# Fitting a nanobody to a Succinimonas STAS domain

This site on a STAS domain-containing protein from Succinimonas poses a mixed chemical problem. Hydrophobic side chains lie among charged ones, beside a loop and strand whose exposed backbone offers hydrogen bonds. A binder has to cover the greasy surface while replacing the water it strips from polar groups.

Target sequence: MDITITENDTHTLMAVSGRIDAITSPDLDAKFNEYHENARKKAAKLPVVLDLSQAEYISSAGLRSVLKMAKTCNAEKNRLLICGIQPLVYEVFRISGFVSILTIVNTREDALAML

Starting nanobody: QVQLQESGGGLVQAGGSLRLSCAASGNISSIQAMGWYRQAPGKERELVASITKGGSTNYADSVKGRFTISRDNAKNTVYLQMNSLKPEDTAVYYCAALVPVDDSPGGLFEYIVPYWGQGTQVTVSS

Predicted starting complex, target first:
């Protein structure tokens, strides 16, 4: 699993590739927490776009990590938009029984249109 | 459903200007954002400019400083003013309205999708 974070004037892009499972989700958590703490210290929090277009698999542990990210953003009144979810990965989101605060769009461009 | 009617495309010389319009009708209260995408031959559709319900705007880097998006709330119409047009701006321009759909059992997430206009051709000759 590879994670890239790109900051610009309007948003932070967090792109994830590979599998988001019980083995890899701690790395996702750590990367987001490091970003989040740095953004909080600078008082420079921008909307986050989570691009899952290259994420081919998500487990329930992976989904819980995404939900935790969303709760953290929501608690700070910061936006999280998720884009590019592949069909099999999307089914995991659809069949979960969690109360959700997620905003999902089709593409990165659609996420940018919502900023 | 949302219906979108585009107008204002055409042929223009390099350095010229055009103004695109997109009027929205139907279930317009659900629209979260409107914008313009474009698709040149052999390329993927890309975001050009958008305006959210709250008035926030976003632009592709390639059009910043040349294009301006605006909205007339009374007419439910968005406009794209295109100045200093270049041959590389040649494309079909599509109006889009971003609207929530119910695809979540138990309301677990909000899924927002684009409704598209039919497209209008913009051709910039050198």
């Amino acid at each position: 699993m590879d994670i890239t974070i790109t900051e610009n004037d309007t948003h932070t892009l967090m792109a994830v590739s590979g599998r988001i499972d019980a083995i890899t989700s701690p790395d996702l958590d750590a990367k987001f927490n490091e970003y989040h703490e740095n953004a909080r210290k600078k008082a420079a929090k921008l909307p986050v776009v989570l691009d899952l277009s290259q994420a081919e698999y998500i487990s329930s542990a992976g989904l819980r990590s995404v939900l935790k990210m969303a709760k953290t953003c929501n608690a700070e009144k910061n936006r999280l938009l998720i884009c590019g979810i592949q069909p099999l990965v999307y089914e995991v989101f659809r069949i979960s029984g969690f109360v959700s605060i997620l905003t999902i769009v089709n593409t990165r461009e659609d996420a940018l249109a919502m900023l | 459903q949302v219906q979108l009617q585009e107008s204002g495309g055409g042929l223009v010389q390099a350095g010229g200007s055009l103004r695109l319009s997109c009027a929205a009708s139907g279930n317009i209260s659900s629209i979260q954002a409107m914008g313009w995408y474009r698709q040149a031959p052999g390329k993927e559709r890309e975001l050009v400019a958008s305006i959210t319900k709250g008035g926030s705007t976003n632009y592709a880097d390639s059009v910043k400083g040349r294009f301006t998006i605006s909205r007339d709330n009374a007419k439910n119409t968005v406009y794209l003013q295109m100045n200093s047009l270049k041959p590389e701006d040649t494309a079909v321009y599509y109006c889009a309205a971003l609207v929530p759909v119910d695809d979540s059992p138990g309301g677990l997430f909000e899924y927002i999708v684009p409704y598209w206009g039919q497209g209008t051709q913009v051709t910039v000759s050198s």

Every effect on binding described here comes from a computed assessment of a modelled structure, not from an experiment. Numbering runs sequentially along each chain rather than following an antibody scheme. Residues belong to the nanobody unless marked as the target's.

The starting nanobody, our first lead, meets the site with its framework and all three binding loops, CDR1 to CDR3.

## Phenylalanine 109 to leucine, proline 114 to glycine

In CDR3, Phe109 nestles among target Tyr90, Phe93, Arg94, Leu102 and Ile104, while Pro114 rests on target Asp110. Predicted affinity falls sharply, and no reliable binding arrangement emerges. Leucine may underfill the patch, or glycine may loosen the loop.

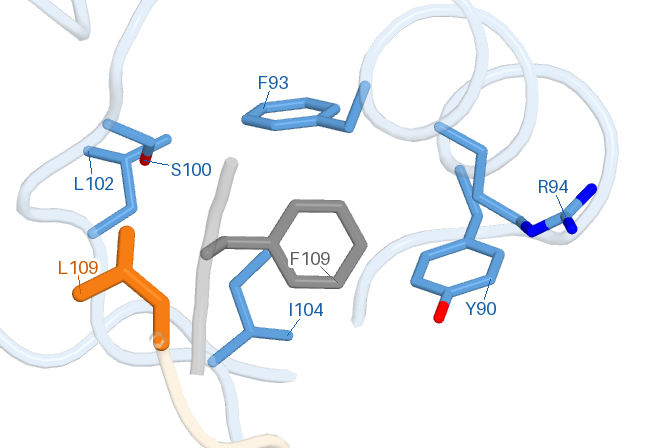
Phenylalanine 109 to leucine, overlaid on the earlier pose near target Tyr90, Phe93 and Ile104, with the old side chain gray, the new orange and target residues blue. In every panel, a dashed line is a polar contact in that particular model; some don't hold up in repeat predictions, and the text doesn't count them.

## Serine 50 to valine, aspartate 103 to tyrosine, phenylalanine 109 to serine

Ser50 in CDR2 hydrogen-bonds to the backbone of target Ala113. Asp103 in CDR3 hydrogen-bonds to target Tyr90 and forms a salt bridge with target Arg94, both of which Phe109 also touches. Predicted affinity falls steeply, leaving the complex uncertain. Lost polar bonds and lost aromatic surface could both contribute.

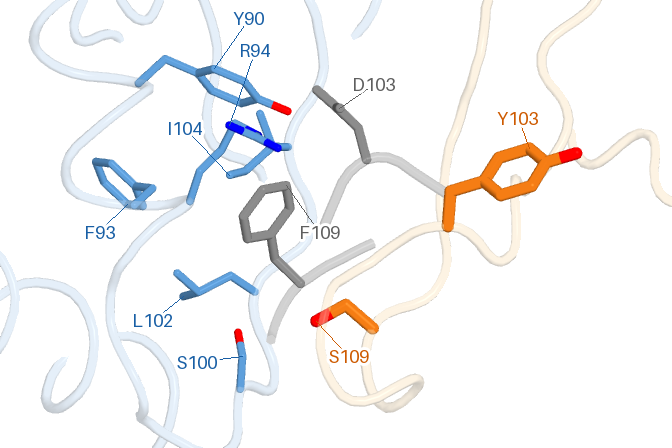
Phenylalanine 109 to serine and aspartate 103 to tyrosine, overlaid on the earlier pose near target Tyr90 and Arg94.

## Aspartate 103 to leucine, glutamate 110 to arginine

Asp103 holds target Tyr90 and Arg94, while Glu110 pairs backbone to backbone with target Leu102 and Ile104. Predicted affinity is essentially unchanged, so the lead stays. Leu103 only grazes target Tyr90, and Arg110 brushes target Ser100 and Ile104. The salt bridge seems dispensable here, though new packing, such as Phe109 against target Val99, may compensate.

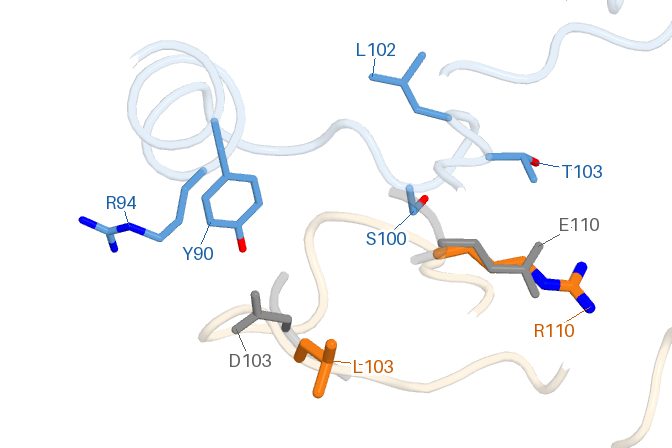
Glutamate 110 to arginine and aspartate 103 to leucine, with target Tyr90, Arg94 and Ser100.

## Serine 56 to asparagine, aspartate 102 to asparagine, glutamate 110 to arginine

Ser56 in CDR2 bonds to the backbone of target Leu115, Asp102 has no lasting contact, and Glu110 pairs with target Leu102 and Ile104. Predicted affinity rises, and this design becomes the current lead. Asn56 and Arg110 keep those bonds, while Phe109 loses target Phe93, so contacts do not explain the gain. Shedding negative charge might help near the target's acidic residues.

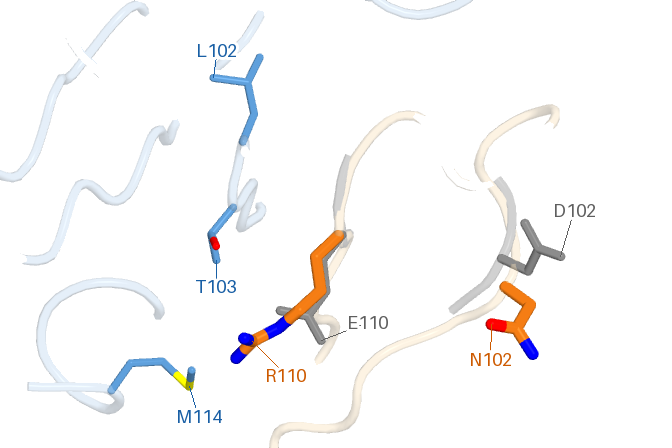
Glutamate 110 to arginine and aspartate 102 to asparagine, with target Leu102, Thr103 and Met114.

## Leucine 98 to arginine, leucine 108 to valine, arginine 110 to isoleucine

Leu98 in CDR3 lies against the target helix at Asp110, Ala113 and Met114. Leu108 meets target Gly97 and Ser100, and Arg110 supplies backbone pairing. Predicted affinity falls heavily, with no dependable model of the complex. Burying a charge at position 98 is one plausible cost.

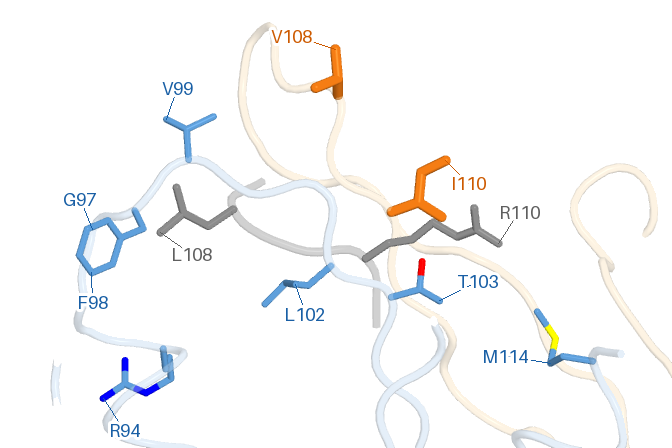
Leucine 108 to valine and arginine 110 to isoleucine, overlaid on the earlier pose near target Gly97 and Leu102.

## Glutamine 32 to methionine, phenylalanine 109 to valine

Gln32 in CDR1 touches target Met114, and Phe109 spans target Tyr90, Arg94, Leu102 and Ile104. Here predicted affinity falls. Met32 keeps its neighbor, but Val109 trades the ring's partners for target Val99, suggesting that valine is too short to span the patch.

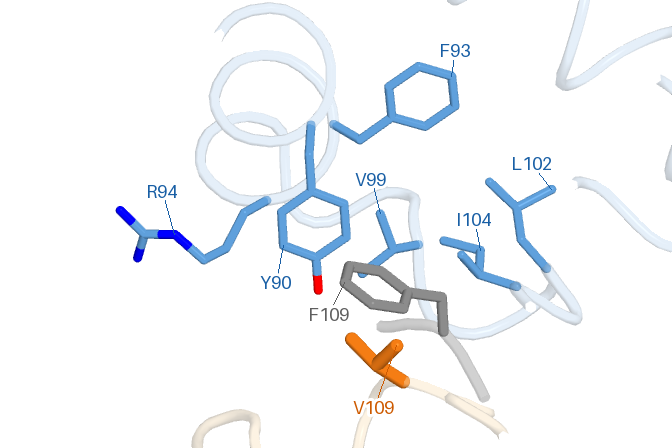
Phenylalanine 109 to valine, with target Tyr90, Val99 and Ile104.

## Serine 50 to arginine, isoleucine 112 to valine

Ser50 sits against target Ala113. Ile112 in CDR3 touches target Thr103 and Met114 and pairs with the backbone of target Ile104. A large fall in predicted affinity follows, and the nanobody cannot be reliably placed. Arginine may crowd the helix, while valine offers less hydrophobic surface.

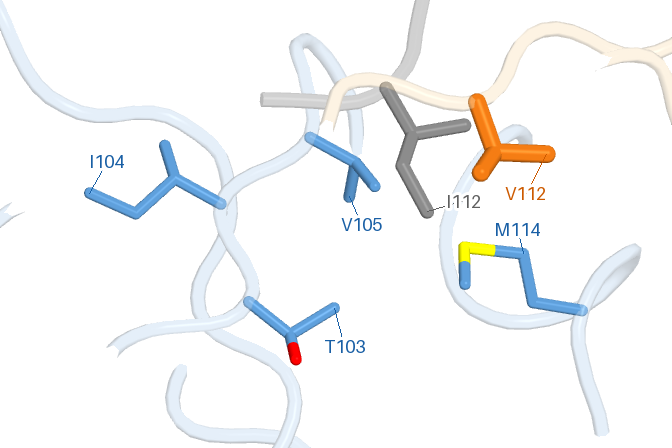
Isoleucine 112 to valine, with target Thr103, Ile104 and Met114.

## Serine 50 to leucine, phenylalanine 109 to leucine

Ser50 bonds to target Ala113, and Phe109 covers the patch around target Tyr90. Predicted affinity falls far below the current lead's, without a trustworthy structure. Leucine supplies neither serine's hydroxyl nor phenylalanine's flat face, and either loss could matter.

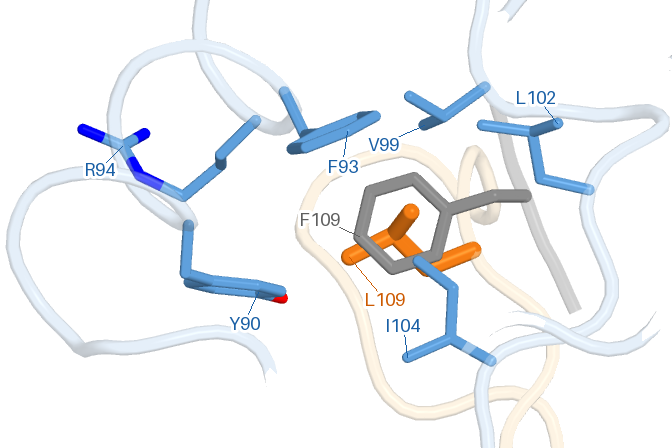
Phenylalanine 109 to leucine, with target Tyr90, Phe93 and Ile104.

## Glutamine 32 to glutamate, asparagine 56 to serine, valine 113 to proline

Gln32 contacts target Met114, Asn56 bonds to target Leu115, and Val113 skims target Asn106. Predicted affinity falls markedly, and the binding geometry is unresolved. Serine already served at position 56, so suspicion rests on a charge beside methionine or a proline distorting CDR3.

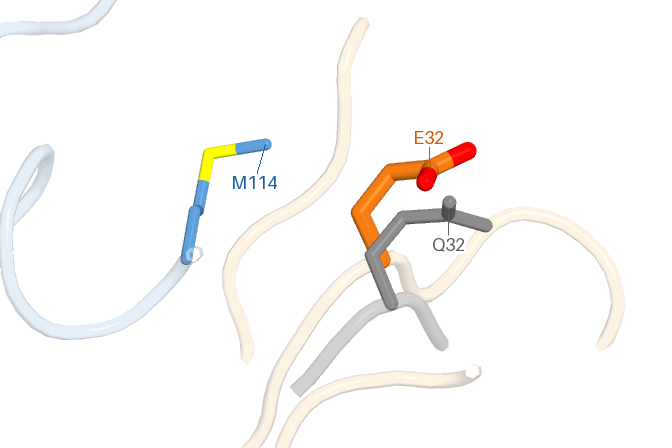
Glutamine 32 to glutamate, with target Met114.

## Leucine 108 to asparagine, tyrosine 111 to arginine, proline 114 to leucine

Leu108 touches target Gly97, and Pro114 touches target Asp110. Between them, Tyr111 lies on target Ile104 and hydrogen-bonds to target Asn106. The fall in predicted affinity is severe. Altered CDR3 shape is a possible cause, but there is no reliable complex to check.

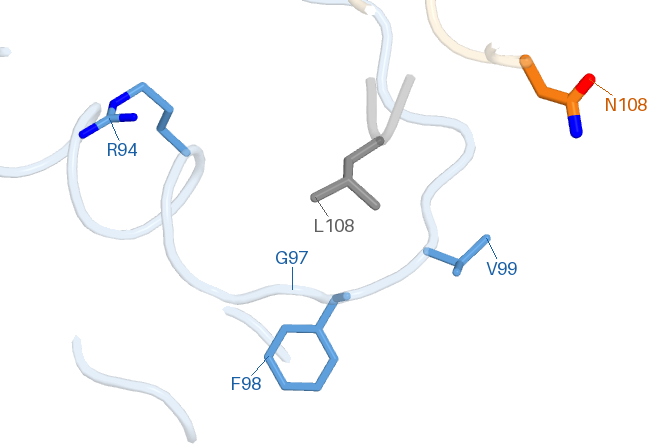
Leucine 108 to asparagine, overlaid on the earlier pose near target Gly97 and Phe98.

## Asparagine 58 to leucine, leucine 108 to tyrosine

Asn58 in CDR2 bonds to the backbone of target Leu112 and touches target Leu115, while Leu108 meets target Gly97 and Ser100. With these mutations, predicted affinity falls. Tyr108 keeps those partners and adds target Phe98, but Leu58 hardly reaches target Leu112. The lost hydrogen bond may outweigh the added packing.

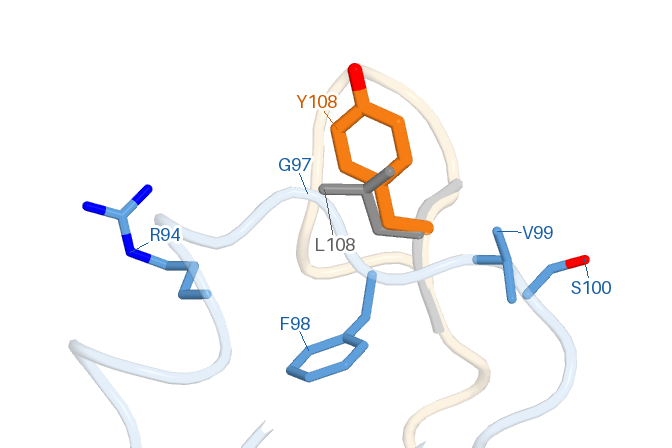
Leucine 108 to tyrosine, with target Gly97, Phe98 and Ser100.

## Asparagine 58 to leucine, leucine 98 to methionine, leucine 108 to isoleucine

Asn58 and Leu98 grip the target helix around Leu112 and Ala113, and Leu108 rests on target Gly97. Predicted affinity falls sharply, and no convincing arrangement appears. Leucine cannot make asparagine's side-chain bond, and the other swaps, though conservative, may spoil the fit.

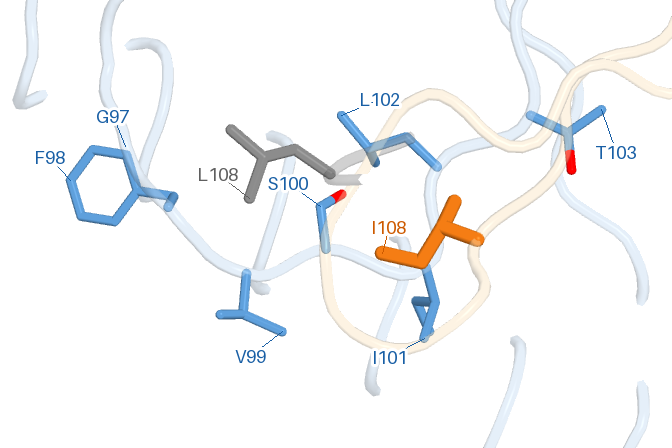
Leucine 108 to isoleucine, overlaid on the earlier pose near target Gly97, Phe98 and Ser100.

## Threonine 52 to methionine, asparagine 58 to lysine

Thr52 in CDR2 touches target Met114, and Asn58 bonds to target Leu112. Predicted affinity falls a long way, leaving the placement doubtful. Long side chains may fit poorly against this end of the helix.

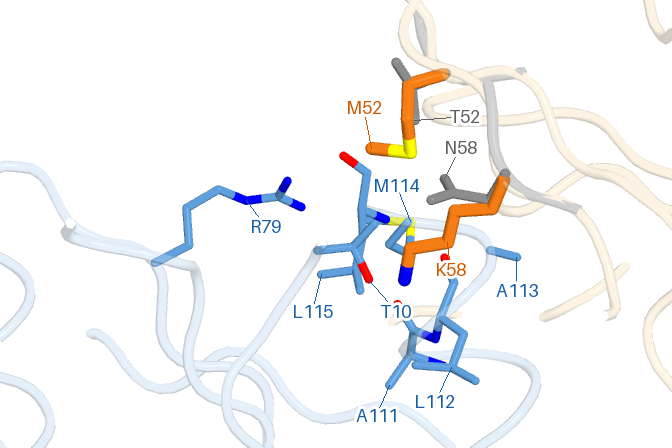
Asparagine 58 to lysine and threonine 52 to methionine, overlaid on the earlier pose near target Leu112, Met114 and Leu115.

## Threonine 57 to isoleucine, tyrosine 111 to arginine

Thr57 in CDR2 has no persistent target partner, whereas Tyr111 contacts target Ile104 and Asn106. Predicted affinity rises, and both mutations join the current lead. Arg111 keeps the Ile104 contact and Asn106 hydrogen bond on the target and also reaches target Tyr90. That reach may help, although Ile57, still without a partner, could act indirectly. Arg111 also appeared in a much poorer design, so accompanying mutations matter.

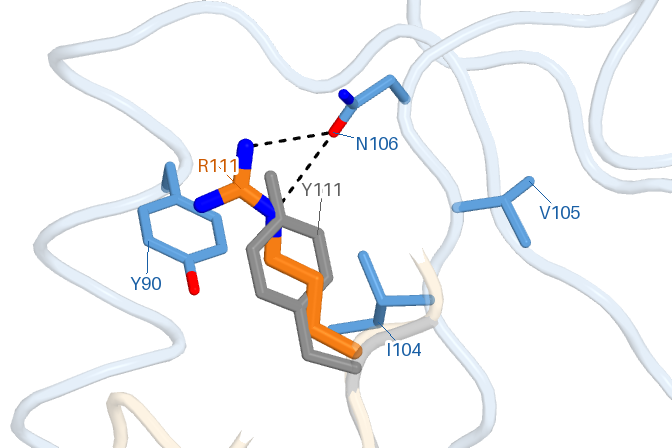
Tyrosine 111 to arginine, with target Tyr90, Ile104 and Asn106.

## Valine 101 to threonine, serine 104 to asparagine

In CDR3, Val101 makes no stable contact, and Ser104 just brushes target Arg94. Predicted affinity holds about level, and neither mutation is kept. Neither new residue engages the target, and Pro105 loses its contact with target Arg94. These side chains probably contribute little.

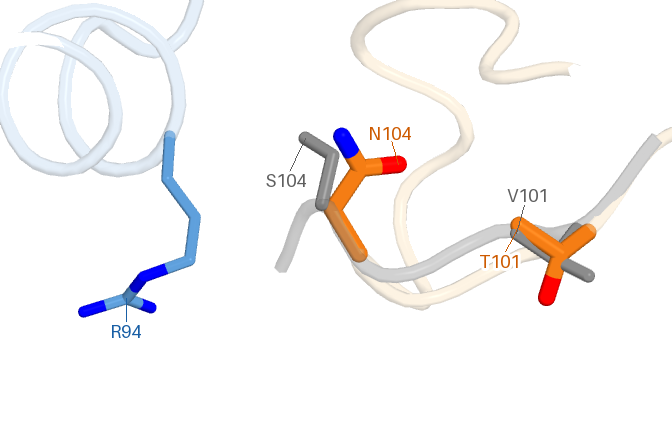
Serine 104 to asparagine and valine 101 to threonine, with target Arg94.

## Asparagine 56 to phenylalanine, leucine 108 to tryptophan, proline 114 to aspartate

Asn56 bonds to target Leu115, Leu108 now lies on target Gly97 and Phe98, and Pro114 meets target Asp110. Predicted affinity falls steeply. Trp108 makes extensive contacts, including target Leu67, Phe93 and Leu102. However, Phe56 and Arg111 lose their hydrogen bonds, and Asp114 puts negative charge beside target Asp110. These costs plausibly overwhelm the extra packing.

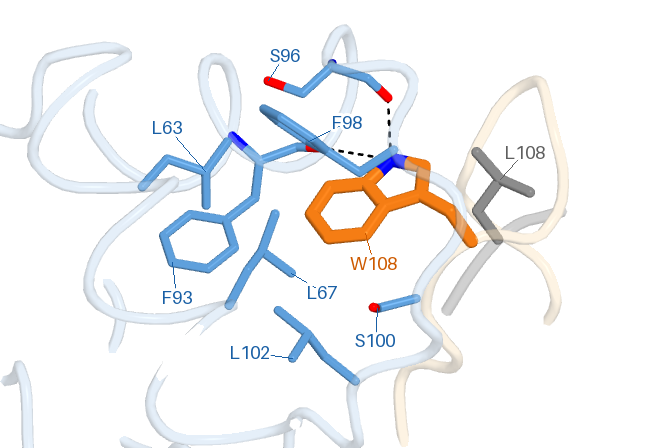
Leucine 108 to tryptophan, with target Leu67, Phe93 and Leu102.

## Leucine 108 to histidine, arginine 111 to proline

Leu108 covers target Gly97 and Phe98, while Arg111 engages target Tyr90, Ile104 and Asn106. Predicted affinity rises greatly, making this the current lead. His108 hydrogen-bonds to the backbone of target Arg94 and Ser96, and its own backbone pairs with target Ser100. Pro111 retains target Ile104, though Phe109 and Arg110 lose their contacts with target Leu102. Histidine may satisfy exposed polar groups while proline stiffens CDR3, but their effects cannot be separated.

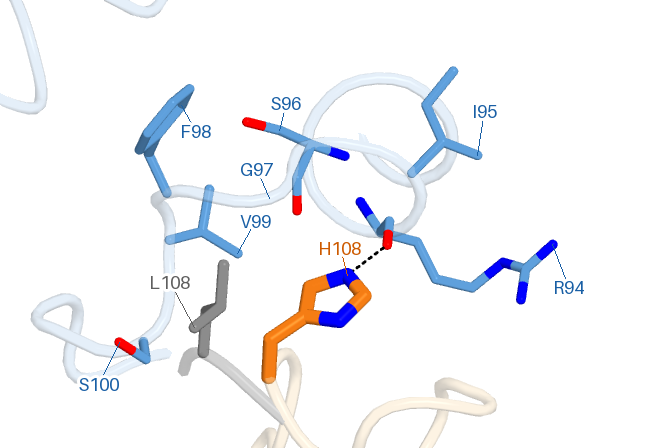
Leucine 108 to histidine, with target Arg94, Ser96 and Ser100.

## Threonine 52 to tyrosine, aspartate 103 to glutamate

Thr52 leans on target Met114, while Asp103 bonds to target Tyr90 and touches target Arg94. Predicted affinity falls drastically, with no credible complex. Tyrosine may be too bulky, or glutamate's extra carbon may misplace its carboxylate.

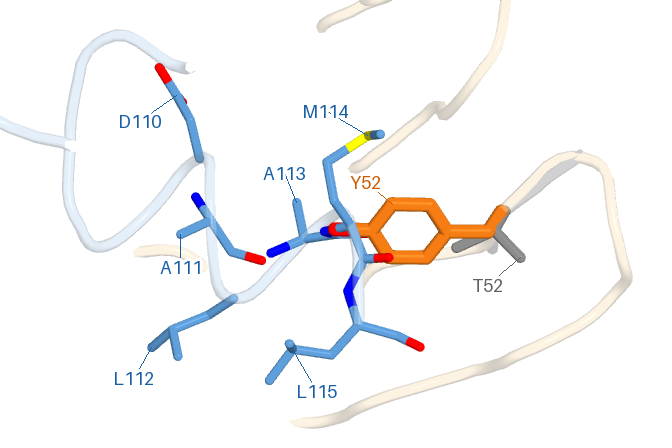
Threonine 52 to tyrosine, overlaid on the earlier pose near target Ala113 and Met114.

## The resulting nanobody and what the target asks of it

The best design overall carries Asn56, Ile57, Asn102, His108, Arg110 and Pro111. Its predicted affinity is far above the start's, and its interface is modelled with confidence.

Final sequence: QVQLQESGGGLVQAGGSLRLSCAASGNISSIQAMGWYRQAPGKERELVASITKGGNINYADSVKGRFTISRDNAKNTVYLQMNSLKPEDTAVYYCAALVPVNDSPGGHFRPIVPYWGQGTQVTVSS

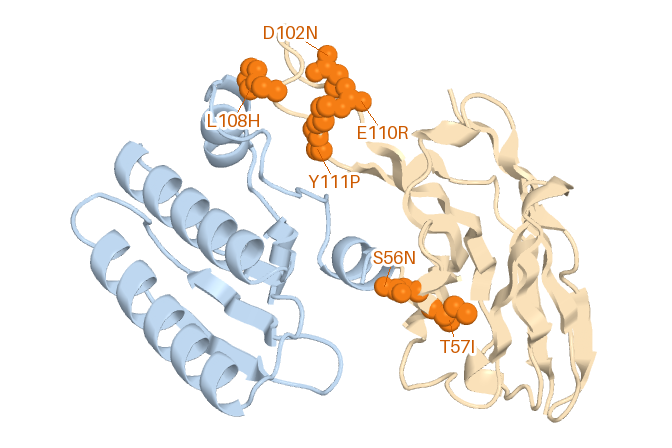
The final complex, with the target pale blue, the nanobody pale orange and side chains that differ from the start as orange spheres.

Because mutations always come in groups here, each positional preference is an inference. In CDR3, the predictions favor an aromatic Phe109 against target Tyr90, Phe93 and Ile104, and a hydrophobic Ile112 whose backbone pairs with the target strand. They also favor His108, bonding to the target's backbone, combined with a rigid Pro111.

Along the target's last helix, the predictions favor hydrophobic Leu98 and compact polar residues: Ser50, Thr52 and Asn58. They disfavor designs that shrink Phe109, enlarge positions 50 or 52, replace Asn58 or Pro114, or bring an acid close to target Asp110. Added contacts alone do not ensure higher predicted affinity, especially when existing hydrogen bonds are lost in exchange.